Scientist: How can a nanobody grip helices where greasy side chains lie among charged ones? That is the problem posed by this MerR family transcriptional regulator from Alphaproteobacteria.

The target sequence is MADDNKTYTEEEILAELRLVTRSQLSIWIREGMVRPQMQAGQPLFDEMDRTRIELISTLCHDFEVNDDALCVFLNYLDQVHTLRRDMTRLMRAIDQQPGAIRQAILDHWENS

The starting nanobody is EVQLVESGGGLVQAGGSLRLSCVASGIYEFSLFMAWYRQPPGNERDWVATILDFMTKYADSVKGRFTVSRDNAKNTLYLQMNSLEPEDTATYYCWDYYLHIWGQGTLVTVSS

The two are predicted to dock like this:
């Protein structure tokens, strides 16, 4: 079951997110910053896509990340997020091990 | 998995203050990119405030009255709401731009 079944057409997105222009949205999709489903040759946006567009709009308009840097900045934000998430999961897995195993892991970490 | 739980809502008279909390569980760290939204009765969810690491931005309707902050040691996002008006009546939600997770919401009712 999808967490949210609501979908949006391009026109609905532009109407809700008034700072986003059609030209901007087209560029963001082309550069892979937003990846909506394509249905009958038209983009359909789910709630995750809408929120992603809002994130990108926030970076561009509210935090004033310039257009030329926007894709690169977003890519780095995504990478930082992924690294933090993966490290958190790894640390949690290590913390759940018996102390001898945990210490052996830490010893190898230090000698690398 | 990470779960977001909002609290601190309630009934308050106009001019009053409330402090909302959003706690992440199942993981020890929020993403860098979080927001508060609110949904007035019978209306759509509206953006209230965003925090990207240390930087904050606010909707015009709440600027100067609301402050978003984060306590990383407690893994908690806060929304301090001062000078509350009846128009602030809504269910308030926290949102993590990377986890794509809404909290359950906390109801704020501001009476005149």

Colleague: It has to cover the nonpolar surface without leaving polar groups unpartnered. Every structure and outcome here is a computed prediction, with nothing measured. Numbering runs sequentially along each chain rather than by an antibody scheme. Mutations are always in the nanobody, and each candidate is compared with the template, the best design so far.

Scientist: What happens with Glu29Phe, Trp95His and His100Gly?

Colleague: The modelled interface improves, making this the template. In CDR1, Phe29 trades a salt bridge with the target's Arg84 for packing against Arg84 and Met87. In CDR3, His95 hydrogen-bonds to target Glu54, while Gly100 gives up a contact with Met48. The pose also shifts, so no single mutation can take the credit.

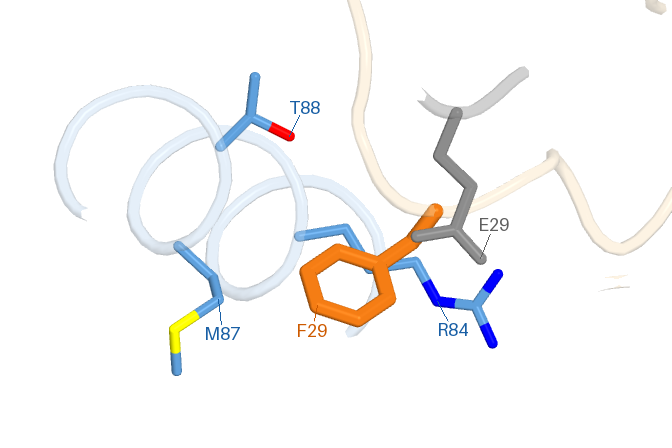
Glu29Phe beside Arg84, Met87 and Thr88, with the old side chain gray, the new one orange and target residues blue. Each close-up shows one of several predicted models, with close polar atoms joined by dashes; a bond that most other predictions lack is treated as absent in the text.

Scientist: And Phe30Glu with Leu99Phe?

Colleague: The modelled interface holds level, so the template stays. Glu30 keeps the backbone hydrogen bond to target Arg84 and adds a salt bridge, and Phe99 meets His81. The nanobody's Tyr28 loses target Met91, however, which may offset those gains.

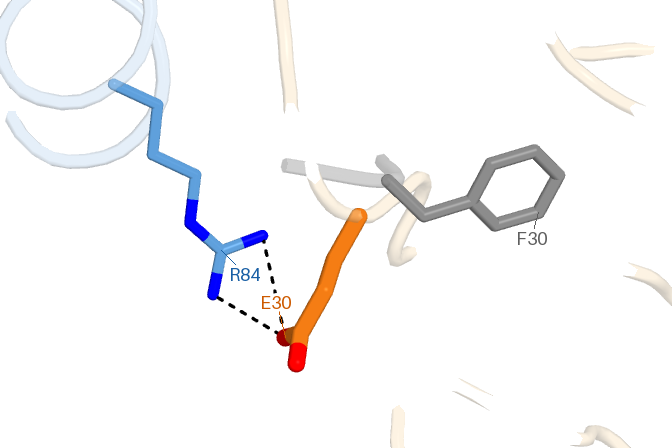
Phe30Glu beside target Arg84.

Scientist: What about Leu52Arg and Gly100Thr?

Colleague: The modelled interface deteriorates sharply, with no reliable pose emerging. Leu52, in CDR2, lay against target Phe63, a surface probably ill suited to a charge. Threonine might also crowd position 100, but the two effects cannot be separated.

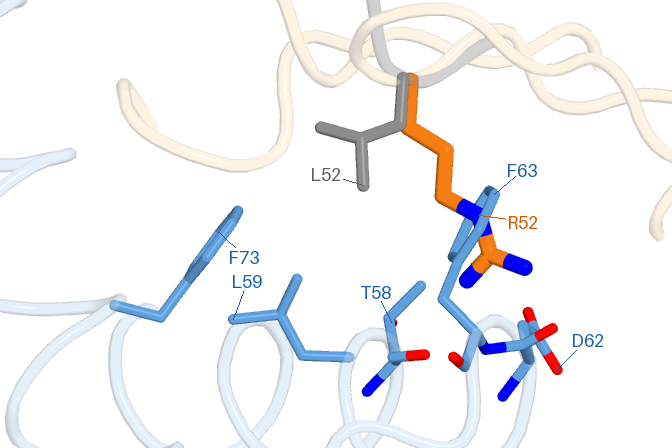
Leu52Arg laid onto the template's pose, near target Thr58, Leu59, Asp62, Phe63 and Phe73.

Scientist: Suppose we take Leu32Ile and Tyr97Ile.

Colleague: The modelled interface improves, and both are kept. Ile97 rests on the target's Leu55, a natural aliphatic partner, where tyrosine lay against Glu54 and Thr58. Position 32 makes only glancing contact either way. Elsewhere, the nanobody's Trp47 reaches target Arg18 and its Thr50 hydrogen-bonds to Asp62, so the benefit may be partly indirect.

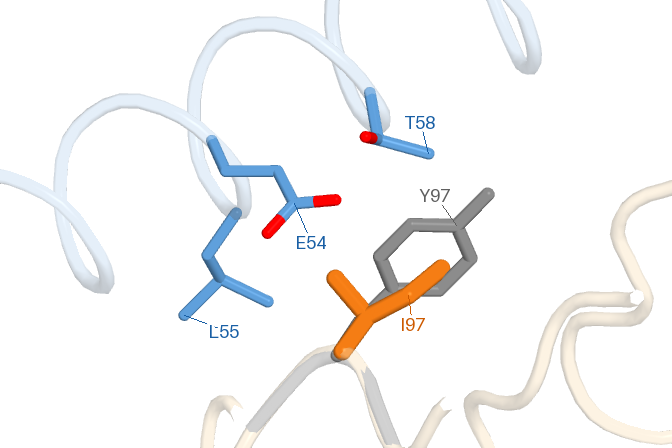
Tyr97Ile beside target Glu54, Leu55 and Thr58.

Scientist: How do Phe30Leu and Tyr98Phe fare?

Colleague: Here the modelled interface deteriorates greatly. Phe98 still covers target Leu55, Leu77, Asp78 and His81, but lacks the hydroxyl that hydrogen-bonded to Asp78. Since Leu30 gains a backbone bond to Arg84, I suspect the missing hydroxyl, which could leave a carboxylate covered but unsatisfied.

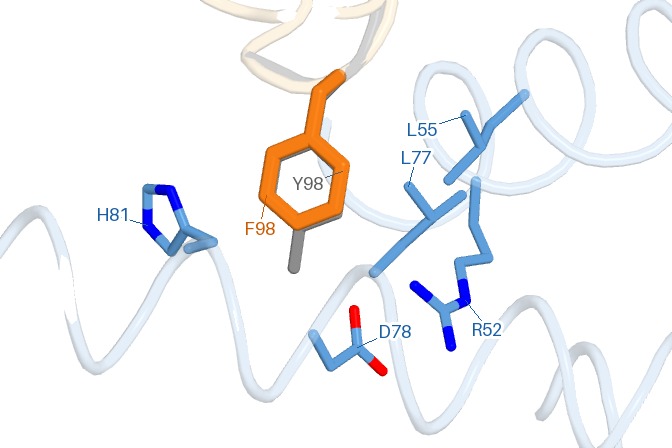
Tyr98Phe among target Arg52, Leu55, Leu77, Asp78 and His81.

Scientist: What of Phe30Ile together with Phe33Tyr?

Colleague: The modelled interface deteriorates, and the template stands. Ile30 bonds through its backbone to target Arg84. Tyr33 hydrogen-bonds to the backbone of Thr58 and Leu59 but loses the phenylalanine's contact with Phe63. A hydroxyl may not repay the cost of burial in that nonpolar patch.

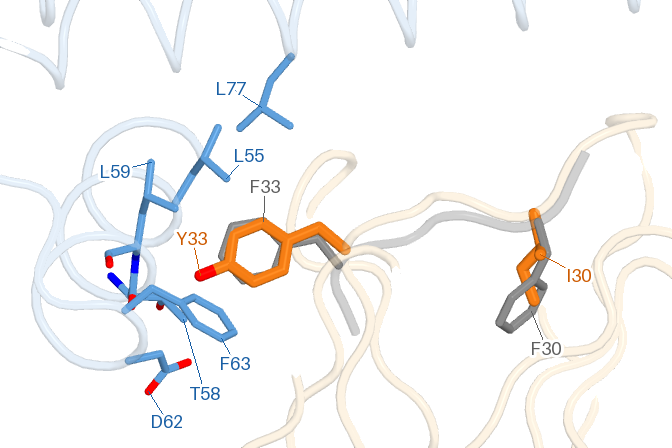
Phe33Tyr and Phe30Ile, with target Leu55, Thr58, Leu59, Asp62, Phe63 and Leu77.

Scientist: And Ser31Ala with Lys57Asn?

Colleague: They leave the modelled interface much as it was, and neither is kept. Position 31 only grazes target Arg84, before and after. In CDR2, Asn57 hydrogen-bonds to Asp62 where lysine leaned against it, apparently an even exchange.

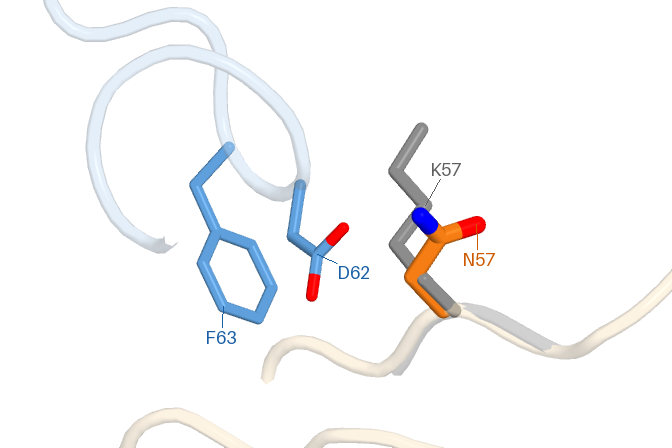
Lys57Asn beside target Asp62 and Phe63.

Scientist: What do Gly26Ile, Phe33Val and Leu99Asp do?

Colleague: With these the modelled interface improves, giving a new template. Ile26 lies against target Arg92, where glycine made a backbone hydrogen bond. Val33 retains only Leu55 of the ring's partners, while the nanobody's Ile97 picks up Thr58. Asp99 lets go of target His81, and Tyr28 loses its hold on Thr88, Met91 and Asp95. With so much lost, the contacts don't explain the gain.

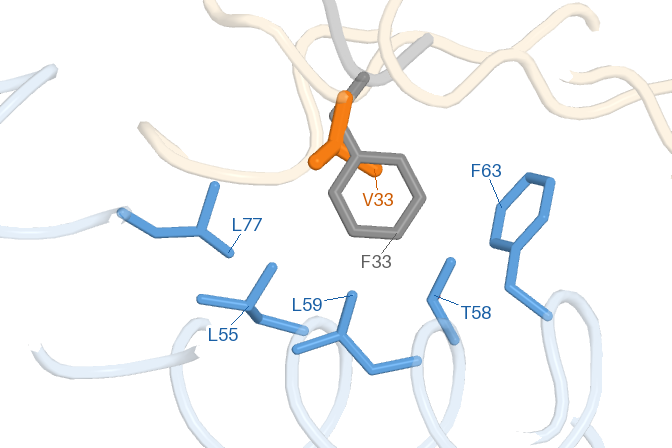
Phe33Val near target Leu55, Thr58, Leu59, Phe63 and Leu77.

Scientist: How about Ile51Val and Asp99Gln?

Colleague: The modelled interface is essentially unchanged, so the template remains. Position 51 still only brushes target Phe63, and position 99 Thr51. Such marginal contacts presumably leave little to win or lose.

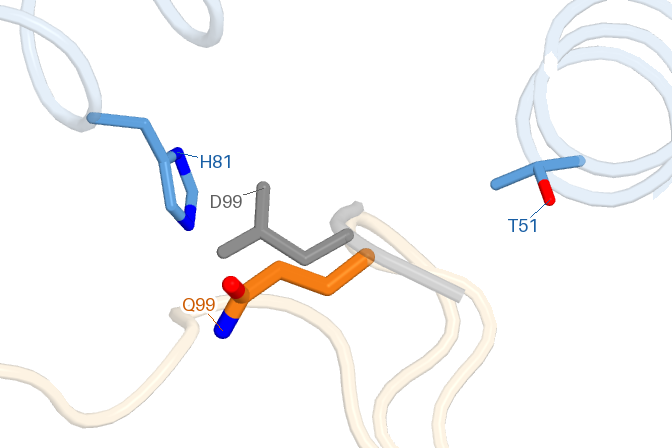
Asp99Gln near target Thr51 and His81.

Scientist: What if Phe30Leu is paired with Ser31Pro?

Colleague: The modelled interface improves, and both join the template. Position 30 keeps its backbone bond to target Arg84, which Pro31, like serine, hardly reaches. The nanobody's Tyr28 regains Met91 and its Asp99 meets His81. Proline may steady CDR1, though that is inference. Leu30 is evidently tolerable, which strengthens the earlier suspicion of Tyr98Phe.

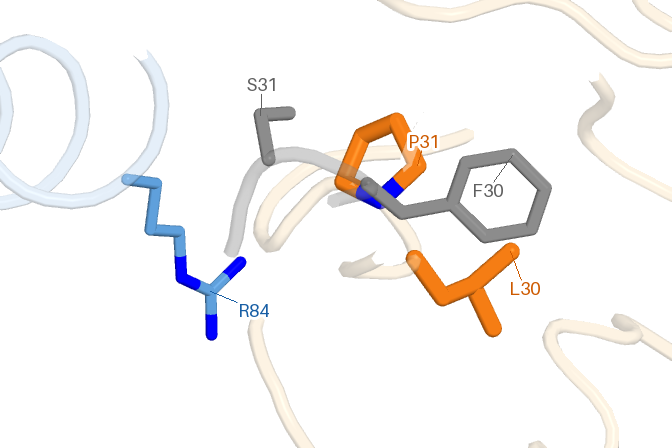
Phe30Leu and Ser31Pro beside target Arg84.

Scientist: Where do Tyr98Leu and Gly100Val lead?

Colleague: To a modelled interface that deteriorates severely, without a dependable pose. Leucine has neither the ring that covered the target's Leu77 and His81 nor the hydroxyl for Asp78. This is also another lost pose with a branched residue replacing Gly100, so either mutation could be responsible.

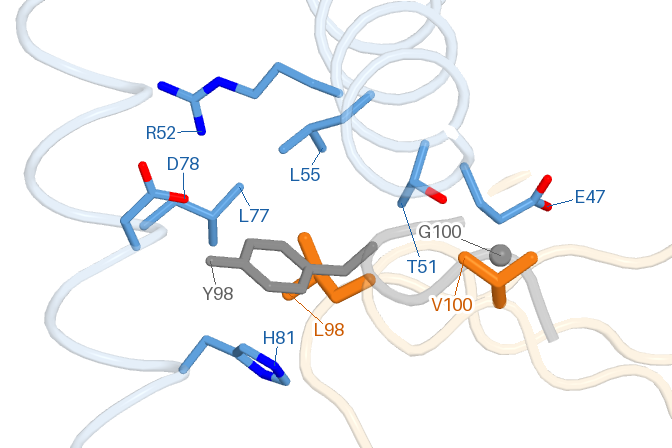
Tyr98Leu and Gly100Val, with target Glu47, Thr51, Arg52, Leu55, Leu77, Asp78 and His81.

Scientist: Consider Leu52Val, Tyr98Trp and Asp99Arg.

Colleague: The modelled interface deteriorates steeply. Trp98 keeps the tyrosine's packing but not its hydrogen bond to target Asp78. The shorter Val52 no longer reaches Leu59, and Arg99 forfeits the aspartate's hydrogen bond to His81. CDR1 also moves off Met87, Thr88 and Met91 toward His81. Bulk at position 98 seems no substitute for the hydroxyl.

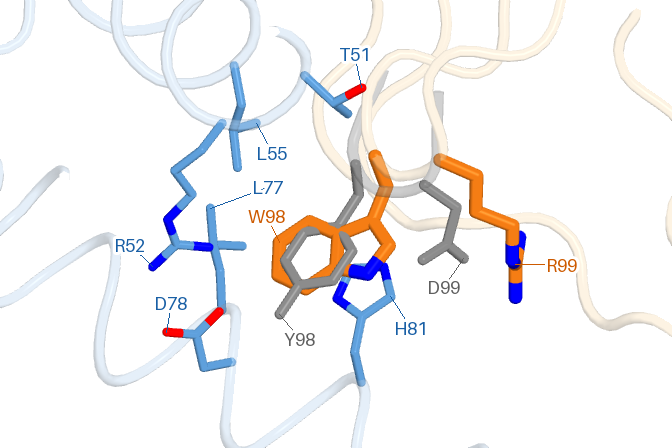
Tyr98Trp and Asp99Arg, with target Thr51, Arg52, Leu55, Leu77, Asp78 and His81.

Scientist: And Ile51Glu, Thr56Met and His95Arg?

Colleague: Again the modelled interface deteriorates by a wide margin. Arg95 turns the hydrogen bond with target Glu54 into a salt bridge, but brings its charge close to the target's Arg50. The nanobody's Val33, Trp47 and Ile97 each lose a contact. Repulsion is a plausible cause, although positions 51 and 56, which only skim target Phe63, could affect the shape of CDR2.

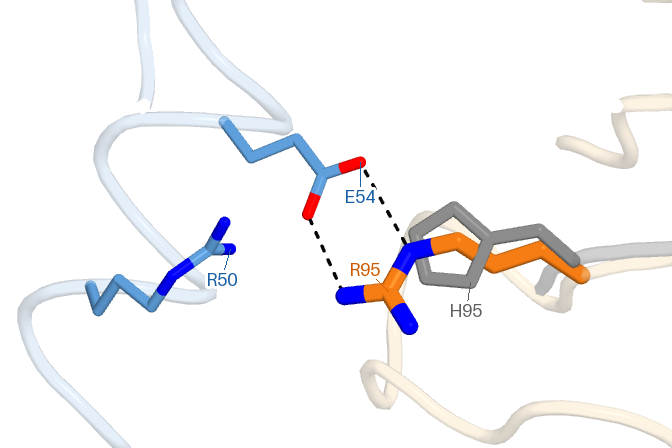
His95Arg near target Arg50 and Glu54.

Scientist: What comes of Tyr28Trp, Pro31Leu and Tyr98Phe?

Colleague: The modelled interface deteriorates. Trp28 settles on target Met87, abandoning Thr88, Met91 and a hydrogen bond to Asp95. Leu31 finds no stable partner, and Phe98 loses Asp78. The nanobody's Asp99 gains a salt bridge with Arg84, seemingly too little to make up for two tyrosine hydroxyls.

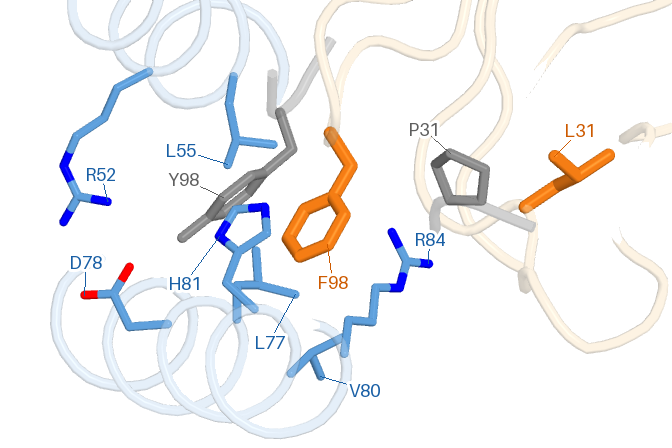
Tyr98Phe and Pro31Leu, with target Arg52, Leu55, Leu77, Asp78, Val80, His81 and Arg84.

Scientist: How do Tyr28Val, Ile32Leu and Thr50Ile compare?

Colleague: Against the template, the modelled interface deteriorates. Val28 still touches target Thr88 and Met91, adding a backbone bond to Thr88, but drops the bond to Asp95. Ile50 likewise cannot hydrogen-bond to Asp62. Leu32 keeps its partners and adds His81, so the two unpaired aspartates look the likelier cost.

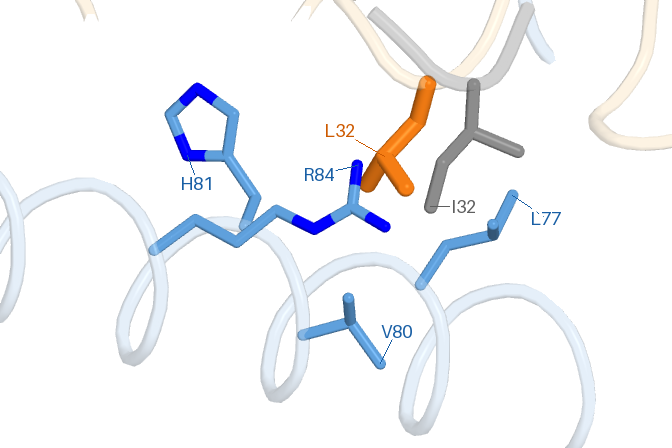
Ile32Leu beside target Leu77, Val80, His81 and Arg84.

Scientist: And Val33Leu with Asp99Glu?

Colleague: Each side chain grows by one carbon, and the modelled interface deteriorates. Leu33 moves from target Leu55 to Thr58, and Glu99 leaves His81 for a salt bridge with Arg85. The nanobody's Ile32 comes away from Leu77 and Val80, suggesting that the extra length disturbs neighbouring packing.

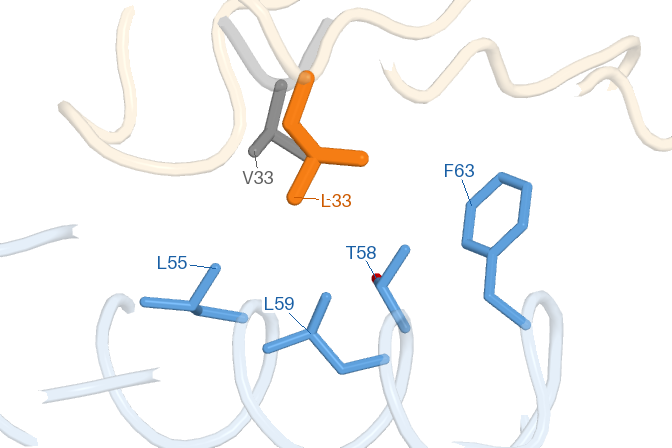
Val33Leu near target Leu55, Thr58, Leu59 and Phe63.

Scientist: What about Phe29Ile, Ile32Tyr and Leu52Trp?

Colleague: For this candidate the modelled interface deteriorates. Trp52 adds target Val65 to the leucine's partners, but Ile29 loses the ring's packing on Arg84 and Met87, and Tyr32 also leaves Arg84. The nanobody's Tyr28 slips off Thr88 and Met91. A looser CDR1 probably outweighs the extra CDR2 contact.

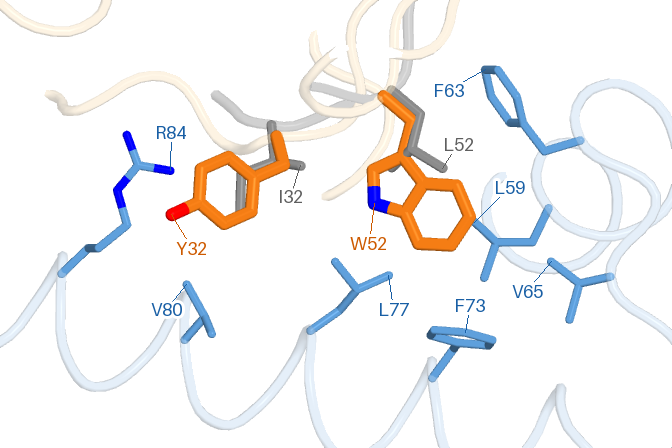
Leu52Trp and Ile32Tyr, with target Leu59, Phe63, Val65, Phe73, Leu77, Val80 and Arg84.

Scientist: Which design is best overall?

Colleague: The template that took up Phe30Leu and Ser31Pro. It also carries Gly26Ile, Glu29Phe, Leu32Ile, Phe33Val, Trp95His, Tyr97Ile, Leu99Asp and His100Gly. Its modelled interface is confidently predicted and greatly improved over the start.

Its sequence is EVQLVESGGGLVQAGGSLRLSCVASIIYFLPIVMAWYRQPPGNERDWVATILDFMTKYADSVKGRFTVSRDNAKNTLYLQMNSLEPEDTATYYCHDIYDGIWGQGTLVTVSS

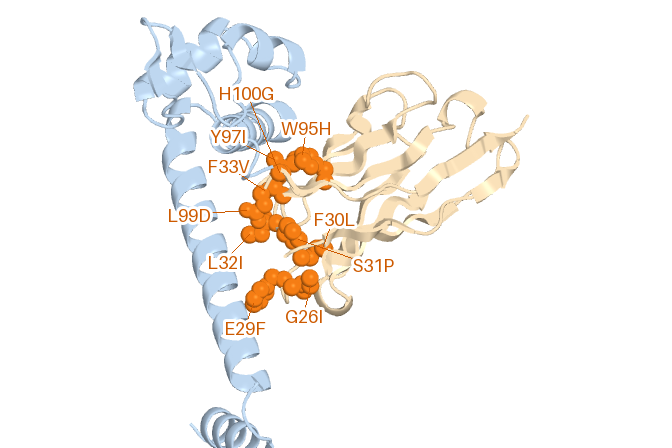
The whole final complex, with the target pale blue, the nanobody pale orange and side chains that differ from the start as orange spheres.

Scientist: So what does this target want from a binder?

Colleague: The predictions favor nonpolar packing with hydrogen-bond donors at the target's acids. The clearest case is the nanobody's Tyr98, which covers Leu55, Leu77 and His81 while bonding to Asp78. Its Tyr28 pairs with target Asp95, Thr50 with Asp62, and His95 with Glu54. For packing, they favor Phe29 on target Arg84 and Met87, and modest aliphatic residues: Ile32 on Leu77 and Val80, Val33 and Ile97 on Leu55, and Leu52 on Leu59, Phe63 and Phe73.

They disfavor removing those hydroxyls, putting arginine at nanobody positions 52, 95 or 99, and replacing Gly100 with a branched residue. Added salt bridges never accompanied an improvement. Because mutations came in groups, each of these preferences remains an inference.